# Nanobody replacements against a Fusobacterium KTSC domain-containing protein

Target, a KTSC domain-containing protein from Fusobacterium: MDNIFLKNLDSELLKHLEYIPDKNILVVTFQNNNEYLYENVTSEIFETLKTAKSNPLYEYSYGKCFHRLIRSFPDVYIFHKIG

Starting nanobody, numbered sequentially: QVQLVESGGGLVQAGGSLRLSCAASGNFNDFDIVGWYRQTPGSQRELVATIIGRRSSYAGNTNYVDSVKGRFTISGDNAKNTVYLQMSSLKPEDTAVYYCNLDRLVRSSGGFDNYWGQGTQVTVSS

Here is the predicted structure of the unmutated complex.
């Protein structure tokens, strides 16, 4: 499967999402240009994040979706600061 | 540009062991993501194992597909620019062409550069 790159998100917190579906790896660039790599992000989880702007459960927000779905579980989504 | 060359494949009896090598033409970056894939004729390539970067010593940097857990180990040797797949307790269903794959972050443009090796055949006889 091809890697996915979402650039310049409509979000005050998140800038870019880069996803490797086969390896379950998500790289997040924040608006302050810090970069983090997250492991164990399945395609189902990524699709939920990708479609956050149409999801009332996350108040139509990429940032709230990311925080509630991924960042709140650091023992599941092992992360590394990479830039 | 990175070139990847696999080696170590061959014919082995069920229950046996092989070690595959993936040699890179240059140094690995700290957060390069290397994967071993396998493919049988008529099927899509499937991920077997991944390792992130050269830091093979920390526990969170490797992952495996369930069918190989406990039998296969992925590891790296940064001095040799090489990633290994140690395969043990081999089964006939492990018969496939094994490919090395690298995803490398491209900081200036974003996204990942992706590289594949040529593949190495593993055949497990019963």
């Amino acid at each position: 499967m091809d890697n996915i790159f979402l650039k310049n998100l409509d979000s005050e917190l998140l800038k870019h999402l880069e996803y490797i579906p086969d390896k379950n790896i998500l790289v997040v660039t924040f608006q302050n240009n810090n970069e983090y790599l997250y492991e164990n992000v399945t395609s189902e989880i990524f699709e939920t994040l990708k479609t956050a702007k149409s999801n009332p459960l996350y108040e139509y927000s990429y940032g709230k979706c990311f925080h509630r779905l991924i960042r709140s579980f650091p023992d599941v989504y092992i992360f590394h600061k990479i830039g | 540009q990175v070139q990847l060359v696999e080696s170590g494949g061959g014919l082995v009896q069920a229950g046996g062991s092989l070690r595959l090598s993936c040699a890179a033409s240059g140094n690995f970056n700290d957060f390069d993501i290397v994967g071993w894939y396998r493919q049988t004729p008529g099927s899509q390539r499937e991920l077997v194992a991944t390792i992130i970067g050269r830091r093979s010593s920390y526990a969170g940097n490797t992952n495996y597909v369930d069918s190989v857990k406990g039998r296969f180990t992925i590891s790296g040797d940064n001095a040799k620019n090489t990633v290994y797949l140690q395969m043990s307790s081999l089964k006939p269903e492990d018969t496939a062409v094994y490919y090395c794959n690298l995803d490398r972050l491209v900081r200036s443009s974003g996204g990942f550069d992706n590289y594949w090796g040529q593949g190495t055949q593993v055949t497990v006889s019963s």

All structures and effects on binding described here were computed, not measured.

## D103E

D103, in the binder's CDR3, formed a salt bridge with target K23, hydrogen-bonded to N3 and lay against I20. The D103E variant was predicted to lose much of its affinity, and no reliable pose emerged. Glutamate kept the charge, so its extra methylene probably pushed the carboxylate out of register.

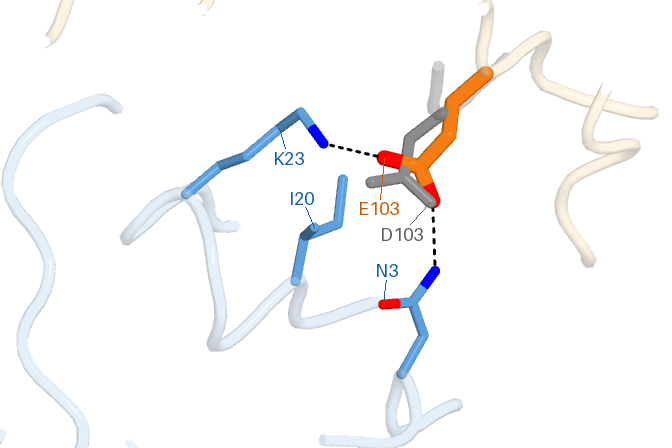
D103E beside target N3, I20 and K23, with the old side chain gray, the new one orange and target residues blue. In every panel, a dashed line is a polar contact in that particular model; the description keeps to bonds found in a majority of the models.

## D103I

The next design replaced the same K23-binding aspartate with isoleucine. Relative to the parent sequence, this likely made a far looser binder, with no dependable pose. Isoleucine might have suited target I20, but offered neither a charge for K23 nor a hydrogen bond for N3.

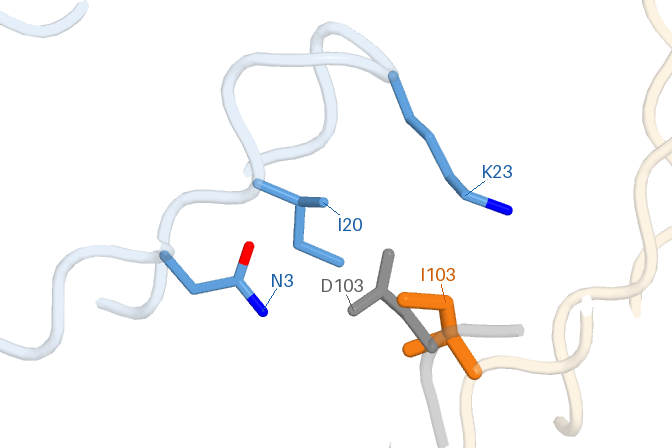
D103I with target N3, I20 and K23.

## R107V

R107, also in CDR3, made a salt bridge with target E35 and a hydrogen bond to the I82 backbone. Swapping in valine left a much weaker predicted binder that could not be placed with confidence. Valine presumably lacked the reach and polarity for either interaction.

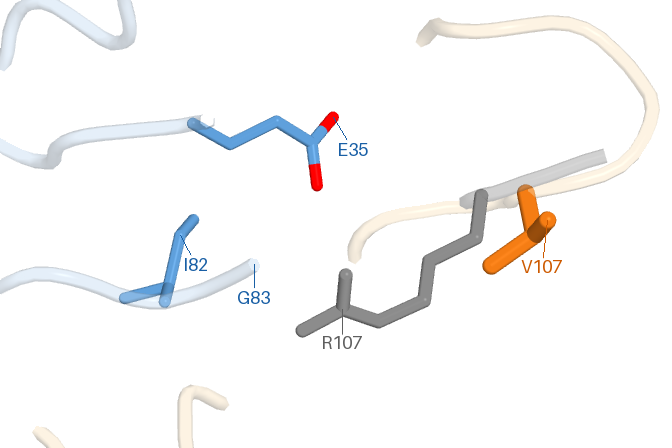
R107V with target E35, I82 and G83.

## I52N

I52, in CDR2, rested against target E39. The predicted affinity of I52N came out far behind the parent sequence, without a trustworthy pose. Despite the neighboring acid, the position seemed to need a nonpolar surface, perhaps to cover the glutamate's aliphatic stem.

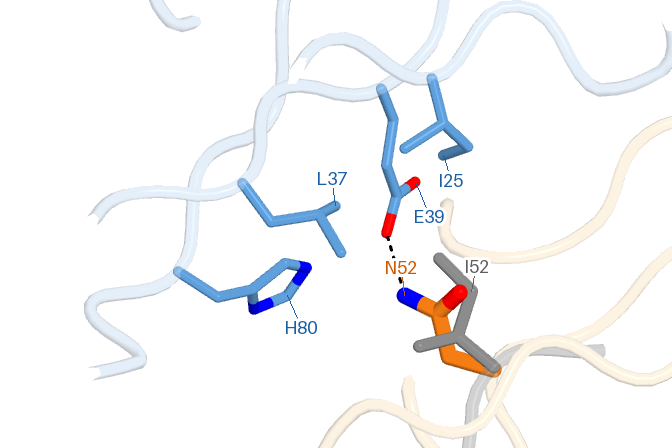
I52N with target I25, L37, E39 and H80.

## T50Y

T50, in CDR2, contacted target K23. The T50Y variant gained predicted affinity and became the parent sequence.

Y50 lay across K23, I25 and E39 and hydrogen-bonded to E39. Binder N63 gained a hydrogen bond to target N40, while binder F31 lost contact with H80 and binder I33 lost its backbone hydrogen bond to K23. The ring probably paid for those losses by covering nonpolar surface while delivering its hydroxyl to the acid.

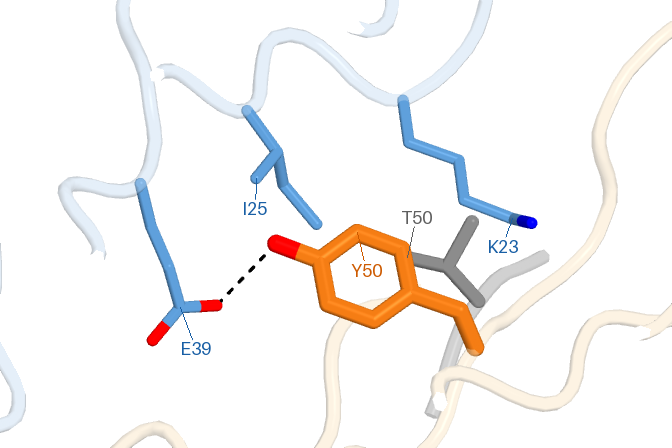
T50Y with target K23, I25 and E39.

## G35W

G35, in CDR1, only grazed target K23. Tryptophan here likely made the binder far looser, and its placement was uncertain. The indole may have crowded a lysine that several binder residues already engaged.

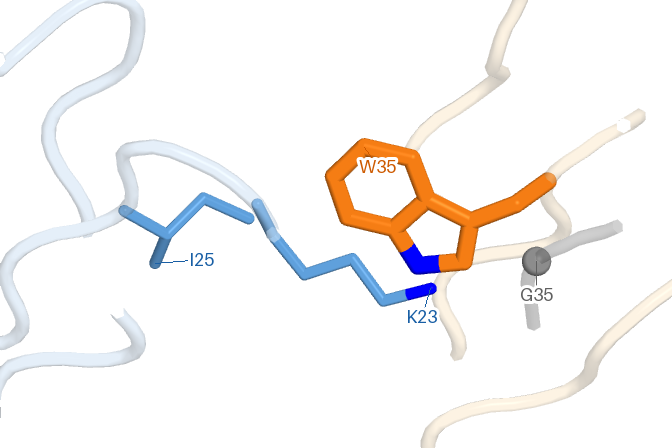
G35W with target K23 and I25.

## I33W

I33, in CDR1, sat against target K23 and I25. Swapping in tryptophan left a much weaker binder in the model, with no convincing pose. The space beside these residues was probably too small for fused rings.

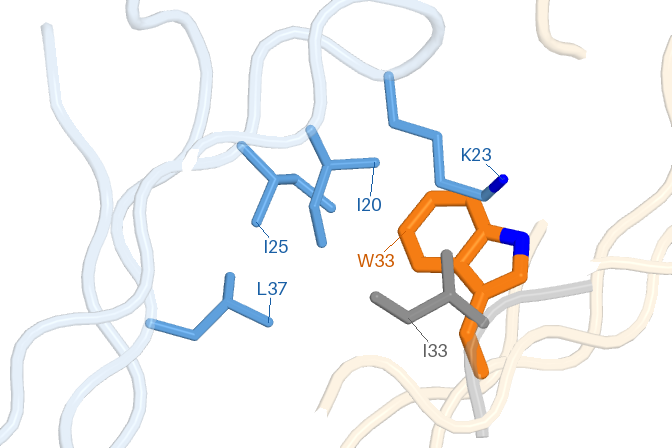
I33W with target I20, K23, I25 and L37.

## I33V

This design shortened the same isoleucine, next to target K23 and I25, by one carbon. Its predicted affinity came out about even, and the parent sequence kept I33. V33 preserved both contacts, and binder N61 gained a hydrogen bond to target H80. A compact branched side chain apparently sufficed.

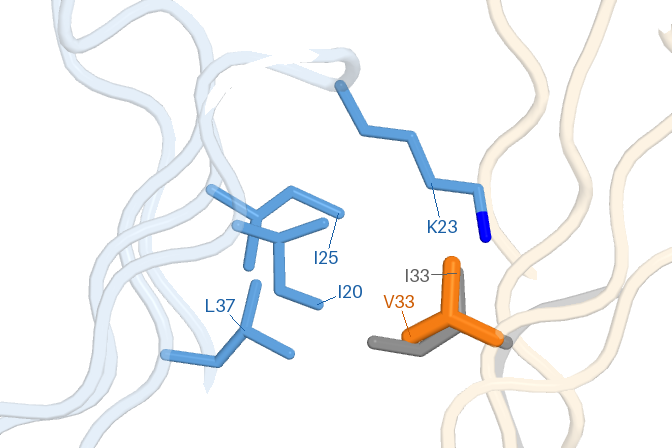
I33V with target I20, K23, I25 and L37.

## D103G

Glycine removed the binder side chain that engaged target N3, I20 and K23. The variant suffered a large predicted loss of affinity and gave no reliable pose. Since glycine added no bulk, this suggested that the aspartate's own interactions mattered, though extra loop flexibility could also have hurt.

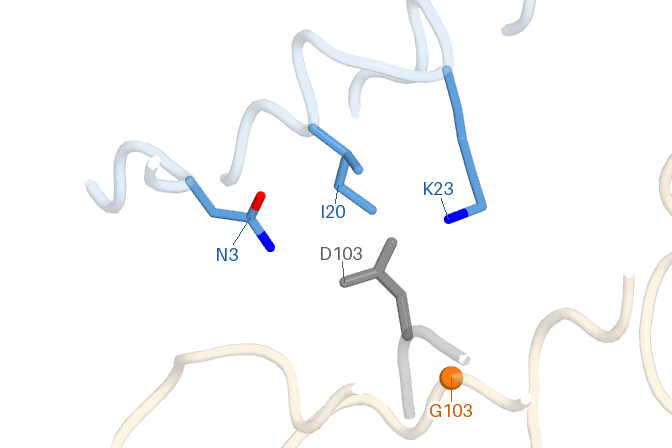
D103G with target N3, I20 and K23.

## G53I

G53, in CDR2, had no consistent contact with the target. G53I likely made a tighter binder and was carried forward alongside Y50. I53 made no lasting contact either, so the contacts did not explain the gain. Stiffening of the loop was one possibility.

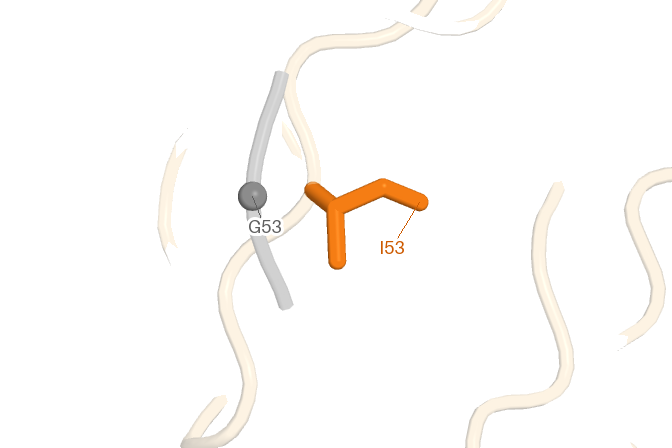
G53I, with no target residue near enough to draw.

## F31D

F31, in CDR1, leaned on target I82. Swapping in aspartate left a far weaker predicted binder.

The pose shifted and D31 found no stable partner. Binder Y37 and I52 lost their contacts with target K23 and E39, respectively, and binder N63 lost its hydrogen bond to N40. The phenyl ring probably served as a hydrophobic anchor that a small charged group could not replace.

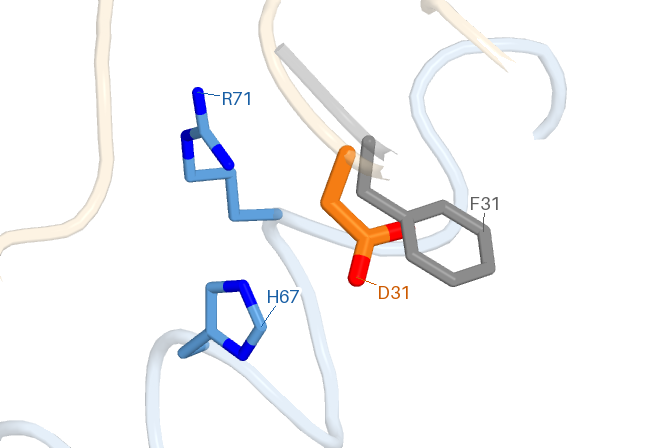
F31D with target H67 and R71, the old binder overlaid on the new pose.

## I52V

In the current parent sequence, I52 touched target L37 and E39. The predicted affinity of I52V came out behind. V52 only brushed E39 and no longer reached L37, although binder N61 gained a hydrogen bond to E39. Unlike position 33, this site seemed to need isoleucine's full length.

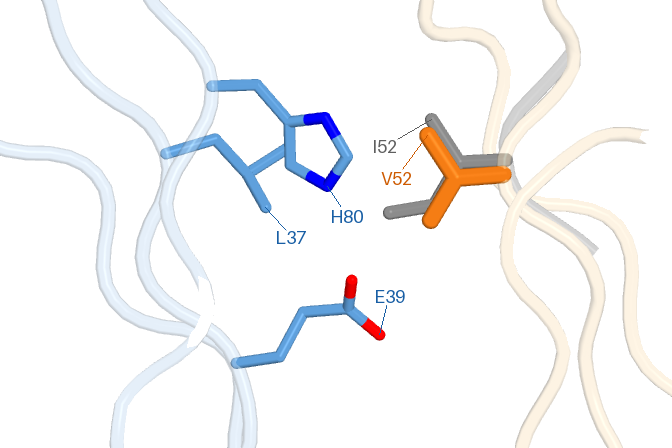
I52V with target L37, E39 and H80.

## Y50H and I52V

This design changed both Y50, which spanned target K23, I25 and E39, and I52, which met L37 and E39. The variant lost predicted affinity.

H50 retained only K23, and V52 only E39. Binder F31 regained H80, binder I33 its backbone hydrogen bond to K23, and binder Y37 a hydrogen bond to D22, but the N63 bond to target N40 and the F112 contact with target E18 disappeared. Histidine looked too short to imitate tyrosine, yet I52V alone had already been unfavorable, so histidine's share remained unclear.

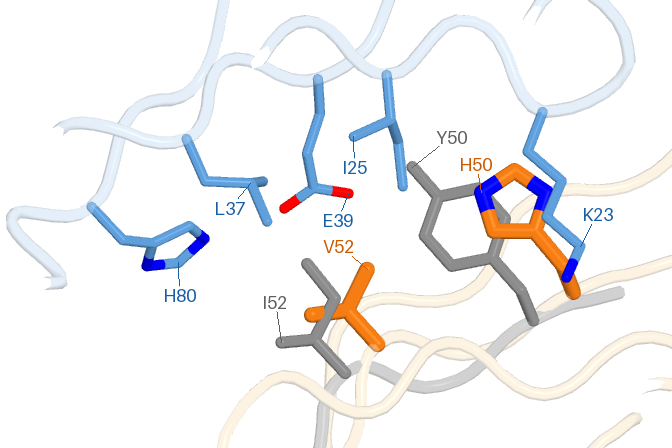
Y50H and I52V with target K23, I25, L37, E39 and H80.

## S109R

S109, in CDR3, lightly touched target K7. S109R likely left the binder neither tighter nor looser, and was not retained. R109 merely skimmed target F5, suggesting that the long, flexible side chain stayed mostly in solvent.

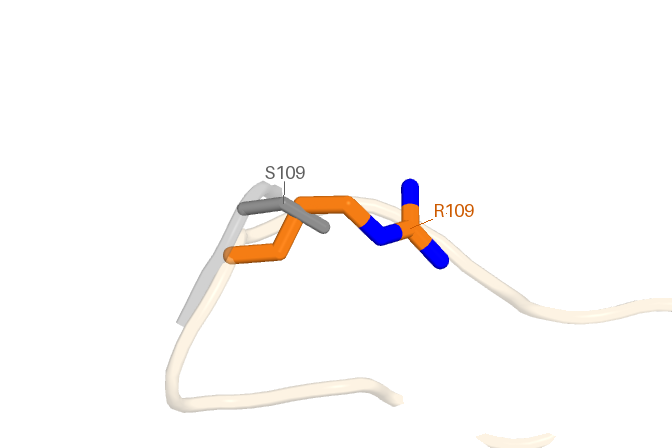
S109R, with no target residue within drawing range.

## G35Q

Glutamine replaced the binder glycine at the edge of target K23. The swap left a much weaker predicted binder with no credible pose. Both a polar and an aromatic replacement had now fared badly, pointing to a lack of room or a backbone that needed glycine.

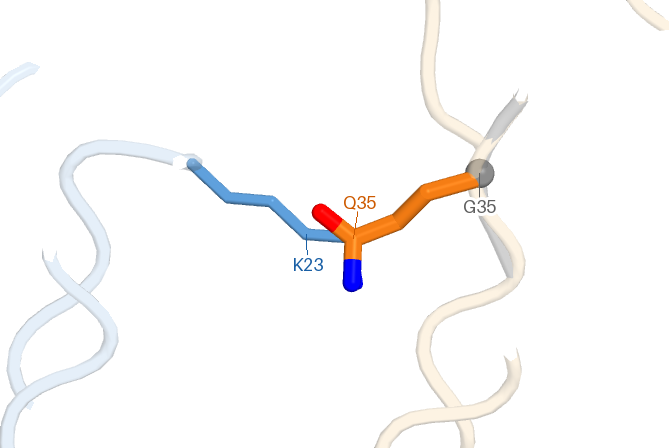
G35Q with target K23, the variant overlaid on the earlier design's pose.

## R55S and S109G

R55, in CDR2, had no persistent target contact, while S109 grazed target K7. Predicted affinity came out ahead, and both replacements entered the parent sequence.

S55 stayed clear of the target, G109 lightly touched F5, K7, H16 and E18, and binder Y37 gained a hydrogen bond to target D22. Glycine may have let CDR3 settle against those target strands, but neither replacement was tested alone, so neither could take the credit.

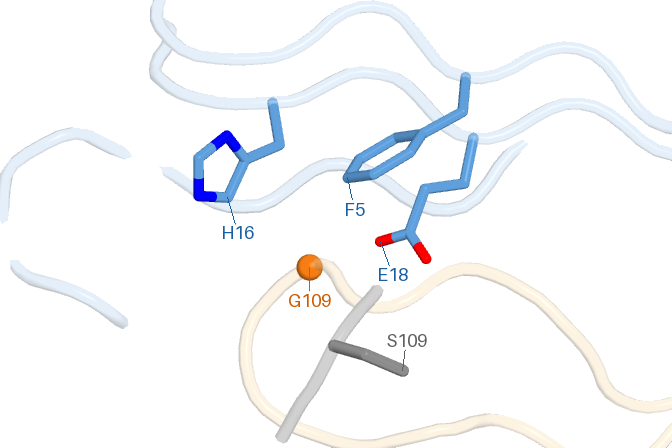
S109G with target F5, H16 and E18, the old binder overlaid on the new pose.

## I52Y

I52 now contacted only target E39. The I52Y variant lost a great deal of predicted affinity.

Y52 reached I25, L37 and E39, but binder Y50 lost both its packing and its hydrogen bond with E39, and binder N61 lost contact with target H80. The second tyrosine apparently gained its contacts at the expense of a better-placed neighbor.

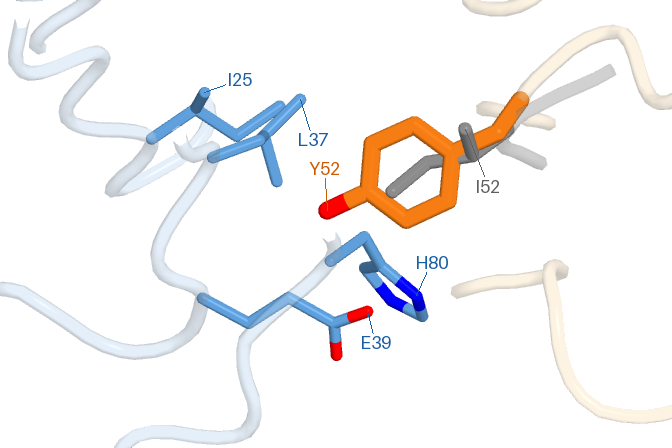
I52Y with target I25, L37, E39 and H80.

## D103V

Valine replaced the binder aspartate that still engaged target N3, I20 and K23. This likely made a far looser binder.

V103 scarcely reached K23. Binder Y37 gained a hydrogen bond to that lysine and I52 picked up target L37 and H80, but binder F31, I33 and N61 lost I82, I25 and H80, respectively. Similar size evidently could not substitute for a well-positioned carboxylate.

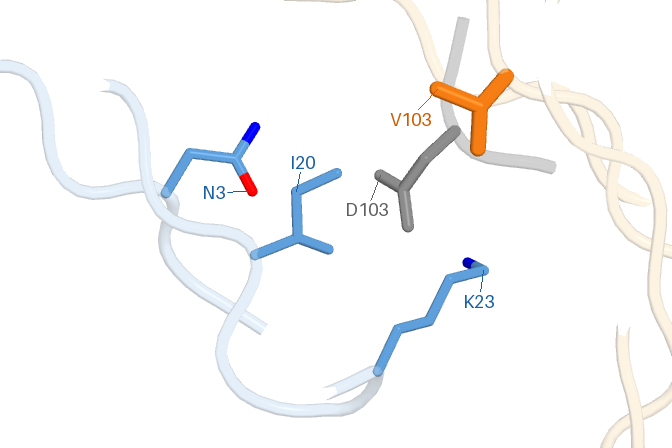
D103V with target N3, I20 and K23.

## G109H

Binder G109 skimmed target F5, K7, H16 and E18. Swapping in histidine left a weaker predicted binder, so glycine stayed. H109 brushed only F5 and K7, and binder Y37 lost its hydrogen bond to target D22. As with arginine, a larger side chain found no firm partner, and it may have hindered the loop's close approach.

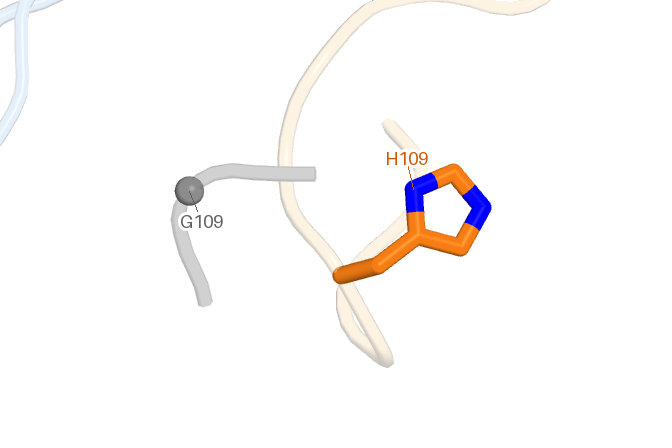
G109H, the old binder overlaid on the new pose, with no target residue close enough to draw.

## The final design

The best design carried T50Y, G53I, R55S and S109G. It had a confidently modelled interface and was predicted to bind far better than the starting nanobody.

Final sequence: QVQLVESGGGLVQAGGSLRLSCAASGNFNDFDIVGWYRQTPGSQRELVAYIIIRSSSYAGNTNYVDSVKGRFTISGDNAKNTVYLQMSSLKPEDTAVYYCNLDRLVRSGGGFDNYWGQGTQVTVSS

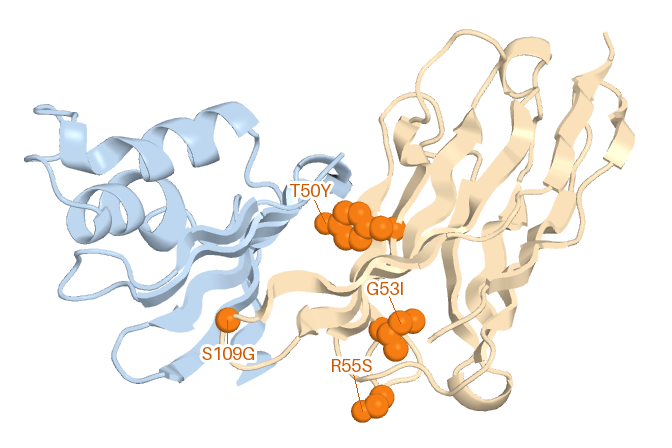
The final complex, with the target pale blue, the binder pale orange and side chains that differ from the start as orange spheres.

## What the predictions favored

The interface centered on target K23, in a helix, surrounded by binder I33, Y37, L47, Y50, N101 and D103. The predictions favored a short acid at 103, as longer, hydrophobic and absent side chains all cost heavily. Beside it, they favored tyrosine at 50 to cover target I25 and hydrogen-bond to E39.

Nonpolar positions needed the right size: isoleucine or valine at 33, isoleucine at 52, and phenylalanine rather than an acid at 31, against target H80 and I82. Binder F112 covered target E18, I20 and V27, though it was never varied. Arginine was preferred to valine at 107, although its initial contacts were not among those of the final interface.

The predictions also favored isoleucine at 53, for reasons the contacts did not reveal, and S55 together with G109. They argued against enlarging G35, placing histidine at 109, or putting a bulky aromatic at 33 or 52.